Scientist: The target is a surface-adhesin E family protein from Acinetobacter.

Target sequence: MNFKNVLILSICGLISTNSFSESNWELIGKNEVGVYYEIKPDSISSINQSYPRATHKAWIKSVVVEDKIQDGLAVGDYNLSLMYFDCENNTLGVKSSTNYVKQKNGTVKNILLTSYLSSMFDVIPGSIGNVVYDRVCN

Starting minibinder: MLEEILKLMKEALEEIKEAKKDGDLEELNIKIDAFKSLFSLFMQIYVFFGYEEKNDNYKDVLELKKEMEEIKKSV

The two are predicted to dock like this:
């Protein structure tokens, strides 16, 4: 009878420990210009948006691990983007995007890039966007 | 979306030029920051989707960035 009570207590303890010591981010890959991409699996959710059409959303994190020309970020800086996906039409878009830039005093400056989705565009086969799309939609 | 960002960057550059002519350094810095945010967004999407470096939008964005930097140095 009390198996569920014992399991609940153990789960709560493990969840608390894991939340402080584990990342909720799943590695997707690294691009050719030194950026790691991660997806937050528990952020993948269904939505019903019509204009532009989207069926799913998820949070994507990108981290600069090699300082390449023209990315606008330095090693250790990262971006968080809320991405929208149309799993029926093979498209995705950026709903919101924020850069997190480490300052010389050790604080992090948040730089909002966008908070508005204006369009969706086709997934390019073989791109990181394709891998993320497949993870969200399949 | 990349085309929309490029359009917004062109508009931001014109606002930078206007703020410079007006001598409004605070407005100038605000407009430069807006341009930089658009540039960062463009580059992140461009890299994320795996576009080729020879894409015309990419070249246009780099030229706009160069022009913005020259205006910034002249202040």
């Amino acid at each position: 009878m009390n198996f569920k009570n014992v399991l609940i207590l153990s789960i709560c303890g493990l969840i608390s420990t894991n939340s402080f010591s584990e990342s909720n981010w799943e590695l997707i890959g690294k691009n050719e210009v030194g950026v790691y991409y991660e997806i937050k699996p528990d952020s993948i959710s269904s939505i019903n948006q019509s204009y532009p059409r989207a069926t799913h959303k998820a949070w994507i994190k990108s981290v600069v691990v090699e300082d390449k020309i023209q990315d606008g970020l330095a090693v250790g800086d990262y971006n968080l983007s809320l991405m929208y996906f149309d799993c029926e039409n093979n498209t995705l878009g950026v709903k919101s995007s924020t850069n997190y830039v480490k300052q010389k005093n050790g604080t992090v400056k948040n730089i909002l890039l966008t908070s508005y989705l204006s369009s969706m565009f086709d997934v390019i086969p073989g791109s990181i966007g394709n891998v993320v799309y497949d993870r969200v939609c399949n | 979306m990349l085309e929309e960002i490029l359009k917004l960057m062109k508009e931001a550059l014109e606002e930078i030029k206007e703020a410079k002519k007006d001598g409004d350094l605070e407005e100038l810095n605000i407009k430069i920051d807006a341009f930089k945010s658009l540039f960062s967004l463009f580059m992140q999407i461009y890299v994320f989707f795996g576009y080729e470096e020879k894409n015309d939008n990419y070249k246009d964005v780099l030229e706009l960035k160069k022009e913005m930097e020259e205006i910034k140095k002249s202040v």

All structures and binding outcomes here are computed predictions, not measurements.

What happens in the first trial, which makes M1V, F39I, Q44M and F48L in the binder?

Colleague: Met1 touches the target's Val94, Ser119 and Phe121, Phe39 rests on its Gln70, and Gln44 hydrogen-bonds to its Asn79 and Asn99. Phe48 fills a target pocket lined by Tyr37, Met83, Leu92, Ile128, Gly129 and Val132. The combination is computed to be unfavorable, with no reliable pose. Leucine may underfill that pocket, but no single substitution can be blamed. The starting design remains the parent, the best so far.

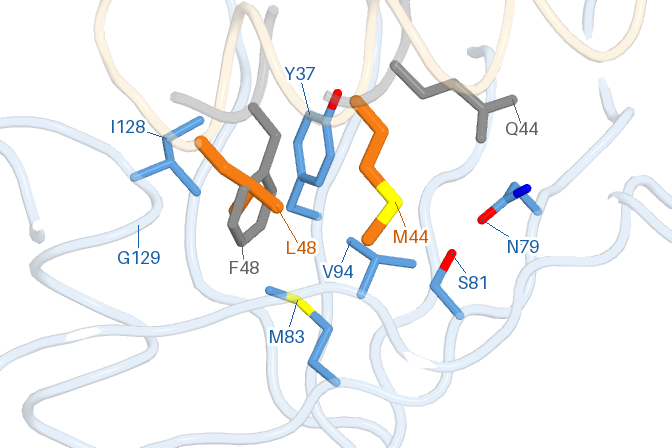
F48L and Q44M, with old side chains gray, new ones orange, and target residues including Tyr37, Asn79 and Met83 blue. The close-ups each come from a single predicted structure, whose polar contacts are dashed; the text counts only contacts that most of the models share.

Scientist: What about F39Q alone?

Colleague: This replaces the ring lying against target Gln70 and is computed to be neutral, so the parent stays. Gln39 hydrogen-bonds to the Gln70 backbone and touches target Asp71, while binder Ile45 loses contact with target Phe121. The gains and losses may cancel.

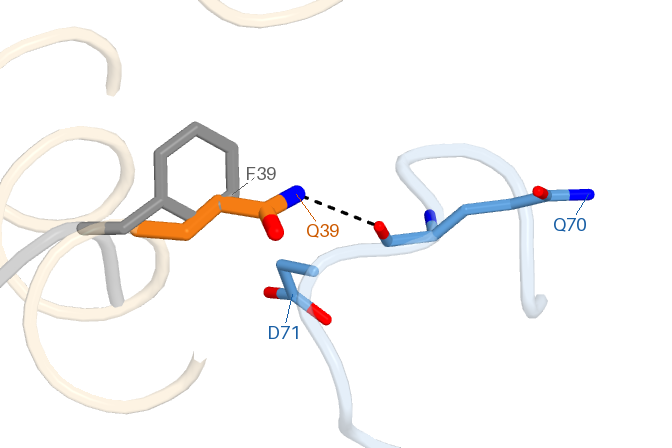
F39Q beside target Gln70 and Asp71.

Scientist: And L41Q, in the binder's second helix?

Colleague: Leu41 lies against Leu113 and Thr114 on a target strand. The substitution is computed to be unfavorable, and the binder cannot be placed with confidence. A polar amide may be a poor replacement for that hydrophobic contact in this parent.

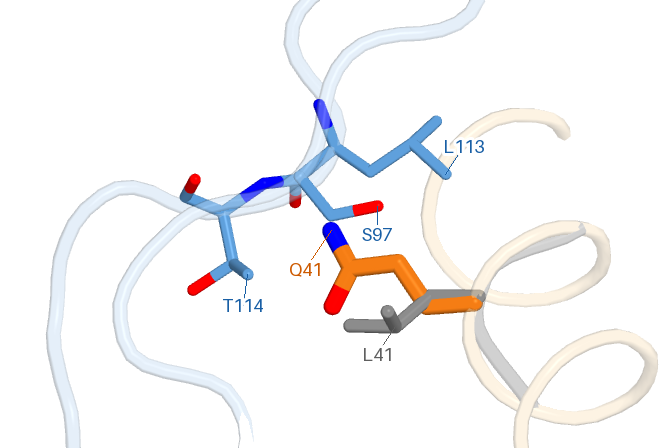
L41Q laid onto the parent's pose, near target Ser97, Leu113 and Thr114.

Scientist: How does F48W fare?

Colleague: Besides filling its largely hydrophobic pocket, Phe48 forms a backbone-to-backbone hydrogen bond with target Gly129. Tryptophan there is computed to be unfavorable. No dependable pose emerges, perhaps because the larger ring system does not fit.

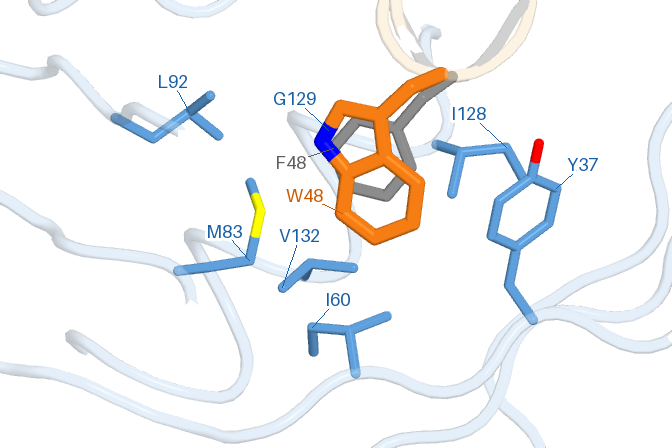
F48W among target residues including Tyr37, Met83, Leu92 and Val132.

Scientist: What does V47S do?

Colleague: Val47 only grazes target Asn31, Val33 and Tyr37. The change is computed to be unfavorable and leaves the binding arrangement uncertain. Such light contacts do not explain the result.

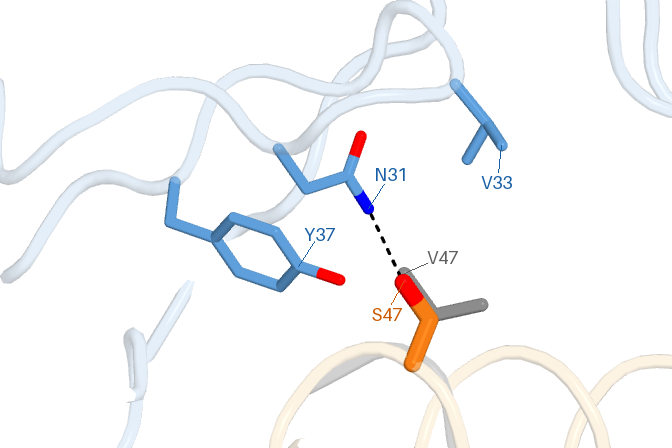
V47S near target Asn31, Val33 and Tyr37.

Scientist: What about L41M?

Colleague: This again replaces the leucine against target Leu113 and Thr114. Methionine is computed to be unfavorable, with no trustworthy pose. Hydrophobicity alone seems insufficient here, and shape or flexibility may also matter.

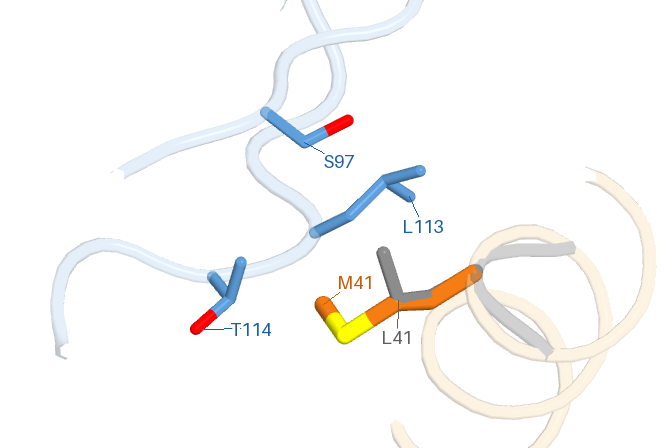
L41M laid onto the parent's pose, beside target Ser97, Leu113 and Thr114.

Scientist: And L41F?

Colleague: Swapping the same leucine for a ring is computed to make little difference, so the parent is unchanged. Phe41 keeps target Leu113 and Thr114 and reaches Val94 and Ser97, but binder Ile45 loses target Phe121. The ring probably replaces leucine's packing without a net gain.

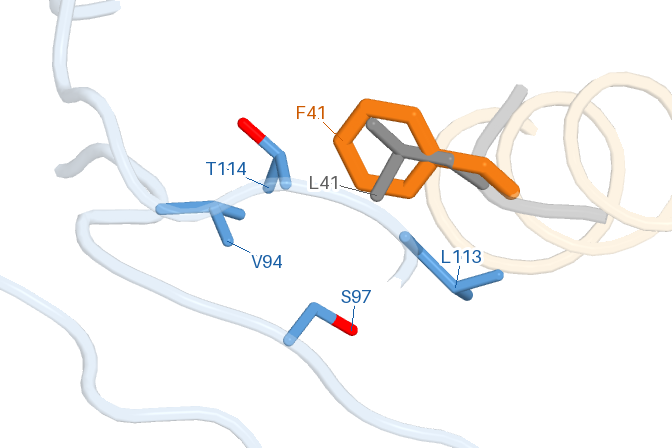
L41F with target Val94, Ser97, Leu113 and Thr114.

Scientist: What happens with L41Q, V47S, F49L and E69R together?

Colleague: Leu41 and Val47 have the contacts already described, and Phe49 sits against target Met83, Leu92 and Phe121. Glu69, in the binder's third helix, has no steady partner. The set is computed to be favorable, and all four substitutions enter the parent.

The pose shifts. Gln41 touches target Asn99 and Leu113, Ser47 hydrogen-bonds to target Asn31, Leu49 retains target Phe121, and Arg69 forms a salt bridge with target Asp71. Binder Met1, Ile5 and Lys36 gain contacts with target Ser115, Leu113 and Asp71, respectively, while binder Met1, Phe39 and Ser40 lose their links to target Phe121, Gln70 and Asn99.

The new charge pair might support a pose that accommodates the polar side chains, though its effect is not isolated. L41Q and V47S were each unfavorable alone, so single results need not predict a combination.

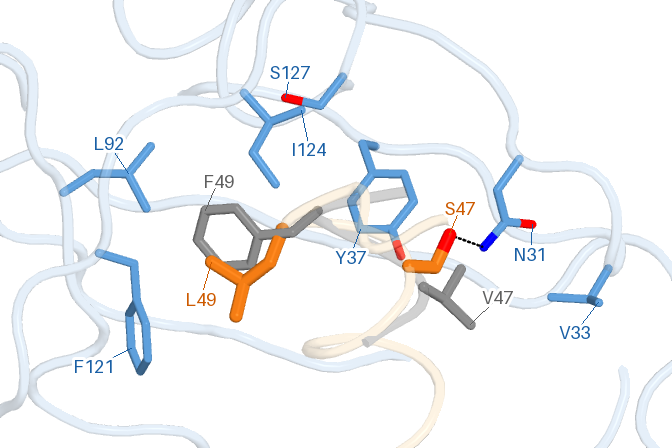
F49L and V47S with target residues including Asn31, Tyr37, Leu92 and Phe121.

Scientist: From that parent, what about D33E, F39M, S47T and K65S?

Colleague: Asp33 has no steady target contact, Phe39 now rests on target Ile69, and Ser47 bonds to target Asn31. Lys65 hydrogen-bonds to the target backbone at Ile69 and Gln70 and touches Asp71. Together the substitutions are computed to be unfavorable and are dropped.

The pose moves again. Glu33 still lacks a partner, Met39 touches target Asp71, Thr47 hydrogen-bonds to target Tyr37, and Ser65 scarcely reaches target Gln70. Binder Ser40 and Arg69 gain contacts, while Met1, Ile5 and Ser37 lose some. The rearrangement may cost more than it returns, but the individual effects cannot be separated.

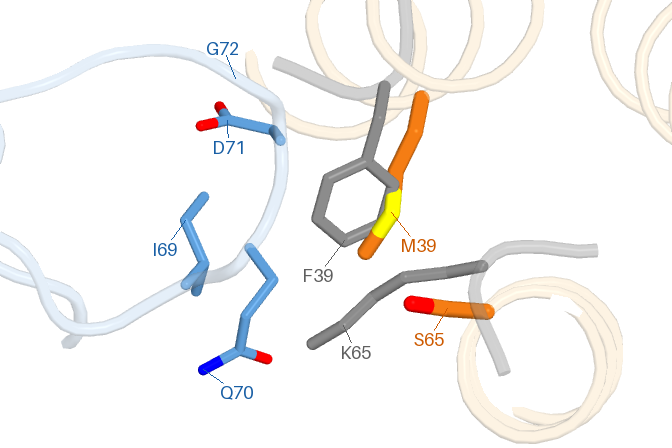
F39M and K65S beside target Ile69, Gln70, Asp71 and Gly72.

Scientist: What does L2F do in the first helix?

Colleague: Leu2 makes no consistent contact with the target. Phenylalanine is computed to be favorable and is carried forward. It has no steady contact in this trial either, so the contacts leave the gain unexplained.

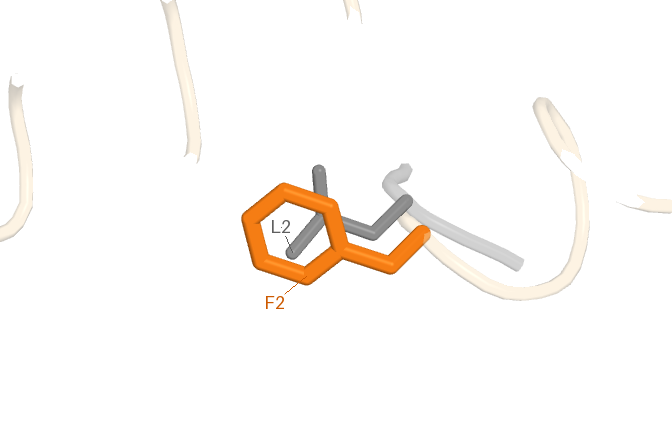
L2F, with no target residue close enough to be drawn.

Scientist: How about F39W?

Colleague: Phe39 leans on Ile69 in a target loop. This substitution is computed to be strongly unfavorable, and no reliable complex is predicted. Since glutamine was tolerated in the earlier parent, the trouble is plausibly tryptophan's bulk beside the loop.

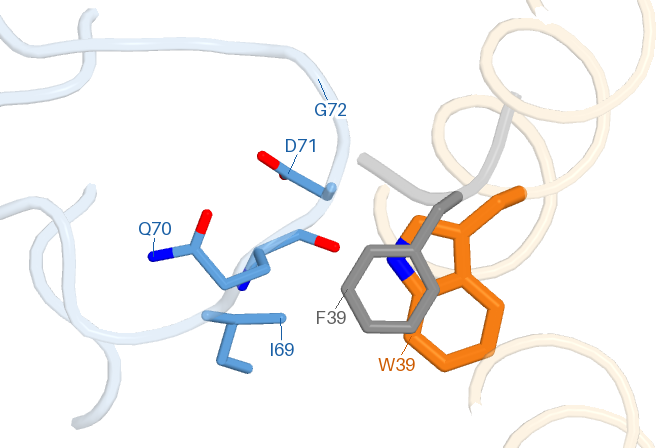
F39W near target Ile69, Gln70, Asp71 and Gly72.

Scientist: And L38T?

Colleague: Leu38 sits against target Leu113. Threonine is computed to be very unfavorable, leaving the binder without a convincing pose. Being shorter, more polar and branched near the backbone, it may weaken both the hydrophobic packing and the second helix itself.

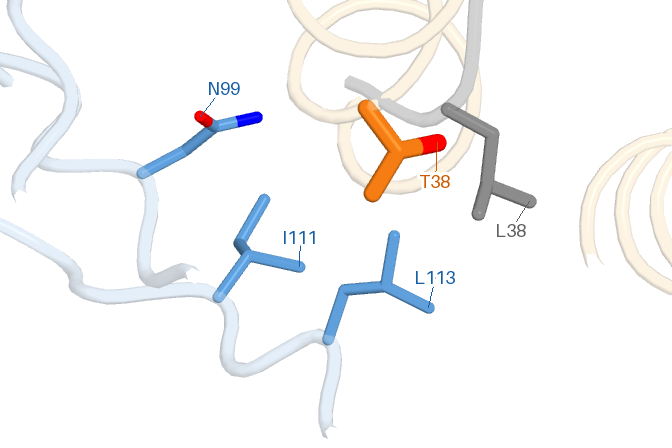
L38T laid onto the parent's pose, near target Asn99, Ile111 and Leu113.

Scientist: What happens with L49S?

Colleague: Leu49 contacts the ring of target Phe121. The trial is computed to be unfavorable by a wide margin, with the pose unresolved. Phenylalanine and leucine have both served here, which suggests that serine is too small and polar to cover this hydrophobic patch.

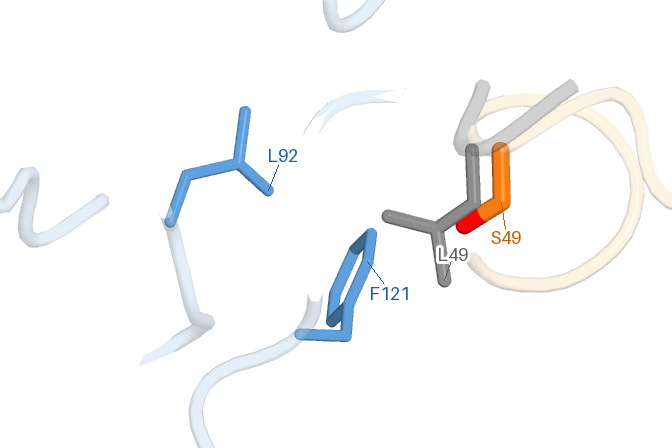
L49S beside target Leu92 and Phe121.

Scientist: What about K65L?

Colleague: Lys65 bonds to the backbone of target Ile69 and Gln70 and lies against Asp71. Its replacement is computed to be favorable and joins the parent. Leu65 has no steady target contact, but binder Arg69 now hydrogen-bonds to the backbone of target Ile69, while binder Gln44 loses a hydrogen bond to target Ser62. Removing a nearby positive charge may let the arginine settle against the loop. Serine also removed that charge, but accompanying substitutions obscured its effect.

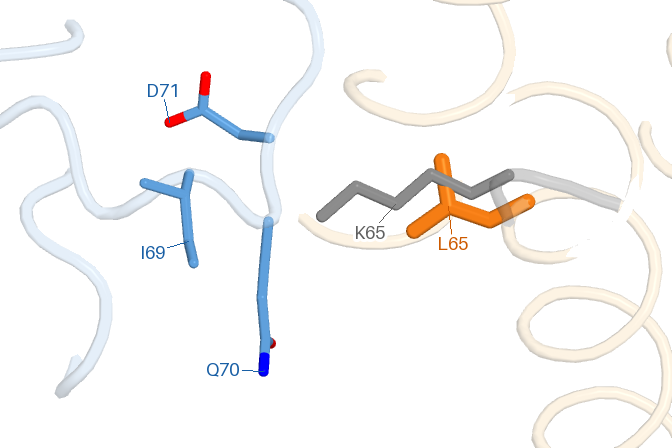
K65L near target Ile69, Gln70 and Asp71.

Scientist: And K36L?

Colleague: Lys36 touches target Gly72. Leucine here is computed to be unfavorable, so the lysine stays. Leu36 still touches Gly72, while binder Gln44 regains its bond to target Ser62 and loses contact with target Val35. A likely cost is the loss of positive charge near target Asp71.

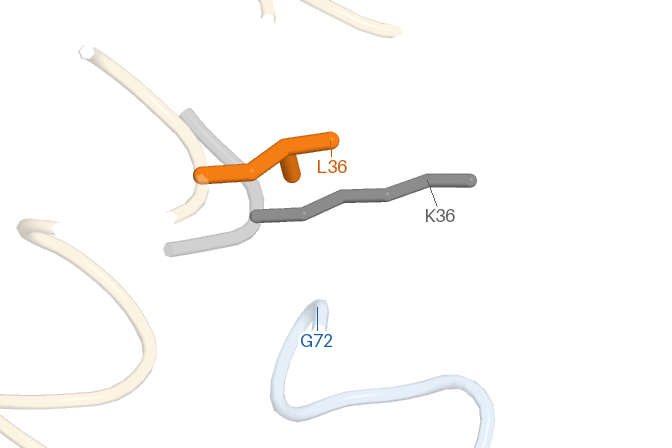
K36L beside target Gly72.

Scientist: What does Q44F do?

Colleague: Gln44 rests on target Val35, and its backbone hydrogen-bonds to target Tyr37. The substitution is computed to be favorable, giving a new parent. Phe44 keeps both interactions and adds target Ser62, Val64, Leu73 and Asn79. The ring probably fills this partly hydrophobic hollow better than glutamine. Methionine appeared here only alongside other changes, so it offers no clean comparison.

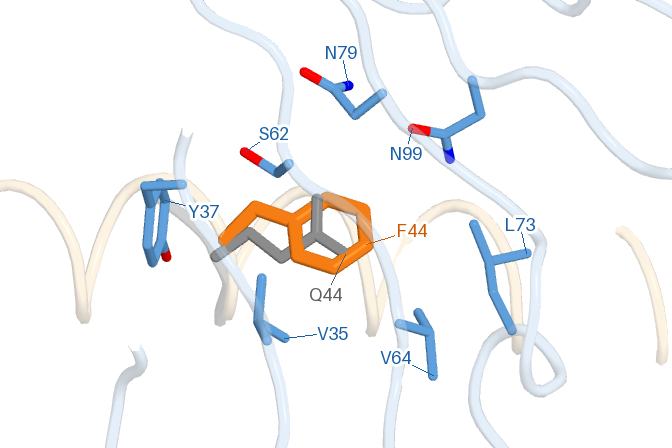
Q44F among target residues including Val35, Ser62, Val64, Leu73 and Asn79.

Scientist: And F44S?

Colleague: This removes the ring spanning target Val35, Ser62, Val64, Leu73 and Asn79. Serine is computed to be unfavorable, and Phe44 is retained. Ser44 keeps the backbone bond to target Tyr37 and also bonds to it through its side chain, but the packing disappears, and binder Gln41 loses its bond to the backbone of target Ser97. The added hydrogen bond apparently cannot make up for the vacated space.

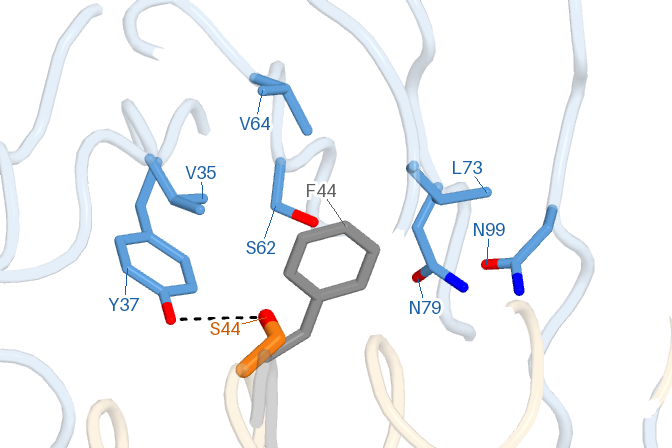
F44S among target residues including Val35, Tyr37, Val64 and Leu73.

Scientist: Which design comes out best overall?

Colleague: The one carrying L2F, L41Q, Q44F, V47S, F49L, K65L and E69R. It is computed to be far more favorable than the start, and its interface is predicted with confidence.

Final sequence: MFEEILKLMKEALEEIKEAKKDGDLEELNIKIDAFKSLFSQFMFIYSFLGYEEKNDNYKDVLELLKEMREIKKSV

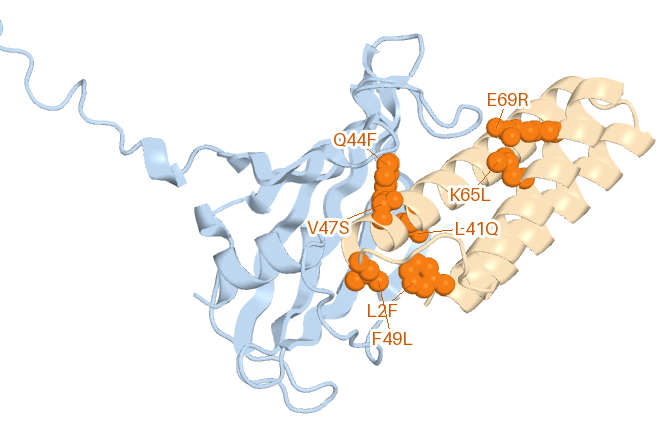
The whole final complex, with the target pale blue, the binder pale orange, and side chains that differ from the start as orange spheres.

Scientist: What does this target want from a binder?

Colleague: The predictions favor a hydrophobic face on the binder's second helix. Phe48 fills the target pocket around Met83, Leu92 and Val132, and Phe44 fills the hollow around Val35, Val64 and Leu73. Binder Ile45 covers target Val94, and Leu49 covers target Leu92 and Phe121. Leucine is also preferred over threonine at binder position 38. In the final model, the first helix adds packing on target Tyr116 and Phe121, with binder Phe2 now reaching the latter.

Around that core, they favor positive charge facing target Asp71, which forms salt bridges with binder Lys36, Arg69 and Lys72, although position 65 does better with leucine than lysine. Binder Gln41 hydrogen-bonds to target Ser97 and Thr114, and Ser47 meets target Asn31, but both are supported only as part of the combination that shifted the pose.

The predictions argue against tryptophan at binder positions 39 and 48, small polar side chains at 38, 44 and 49, and replacing the charge at 36 with leucine.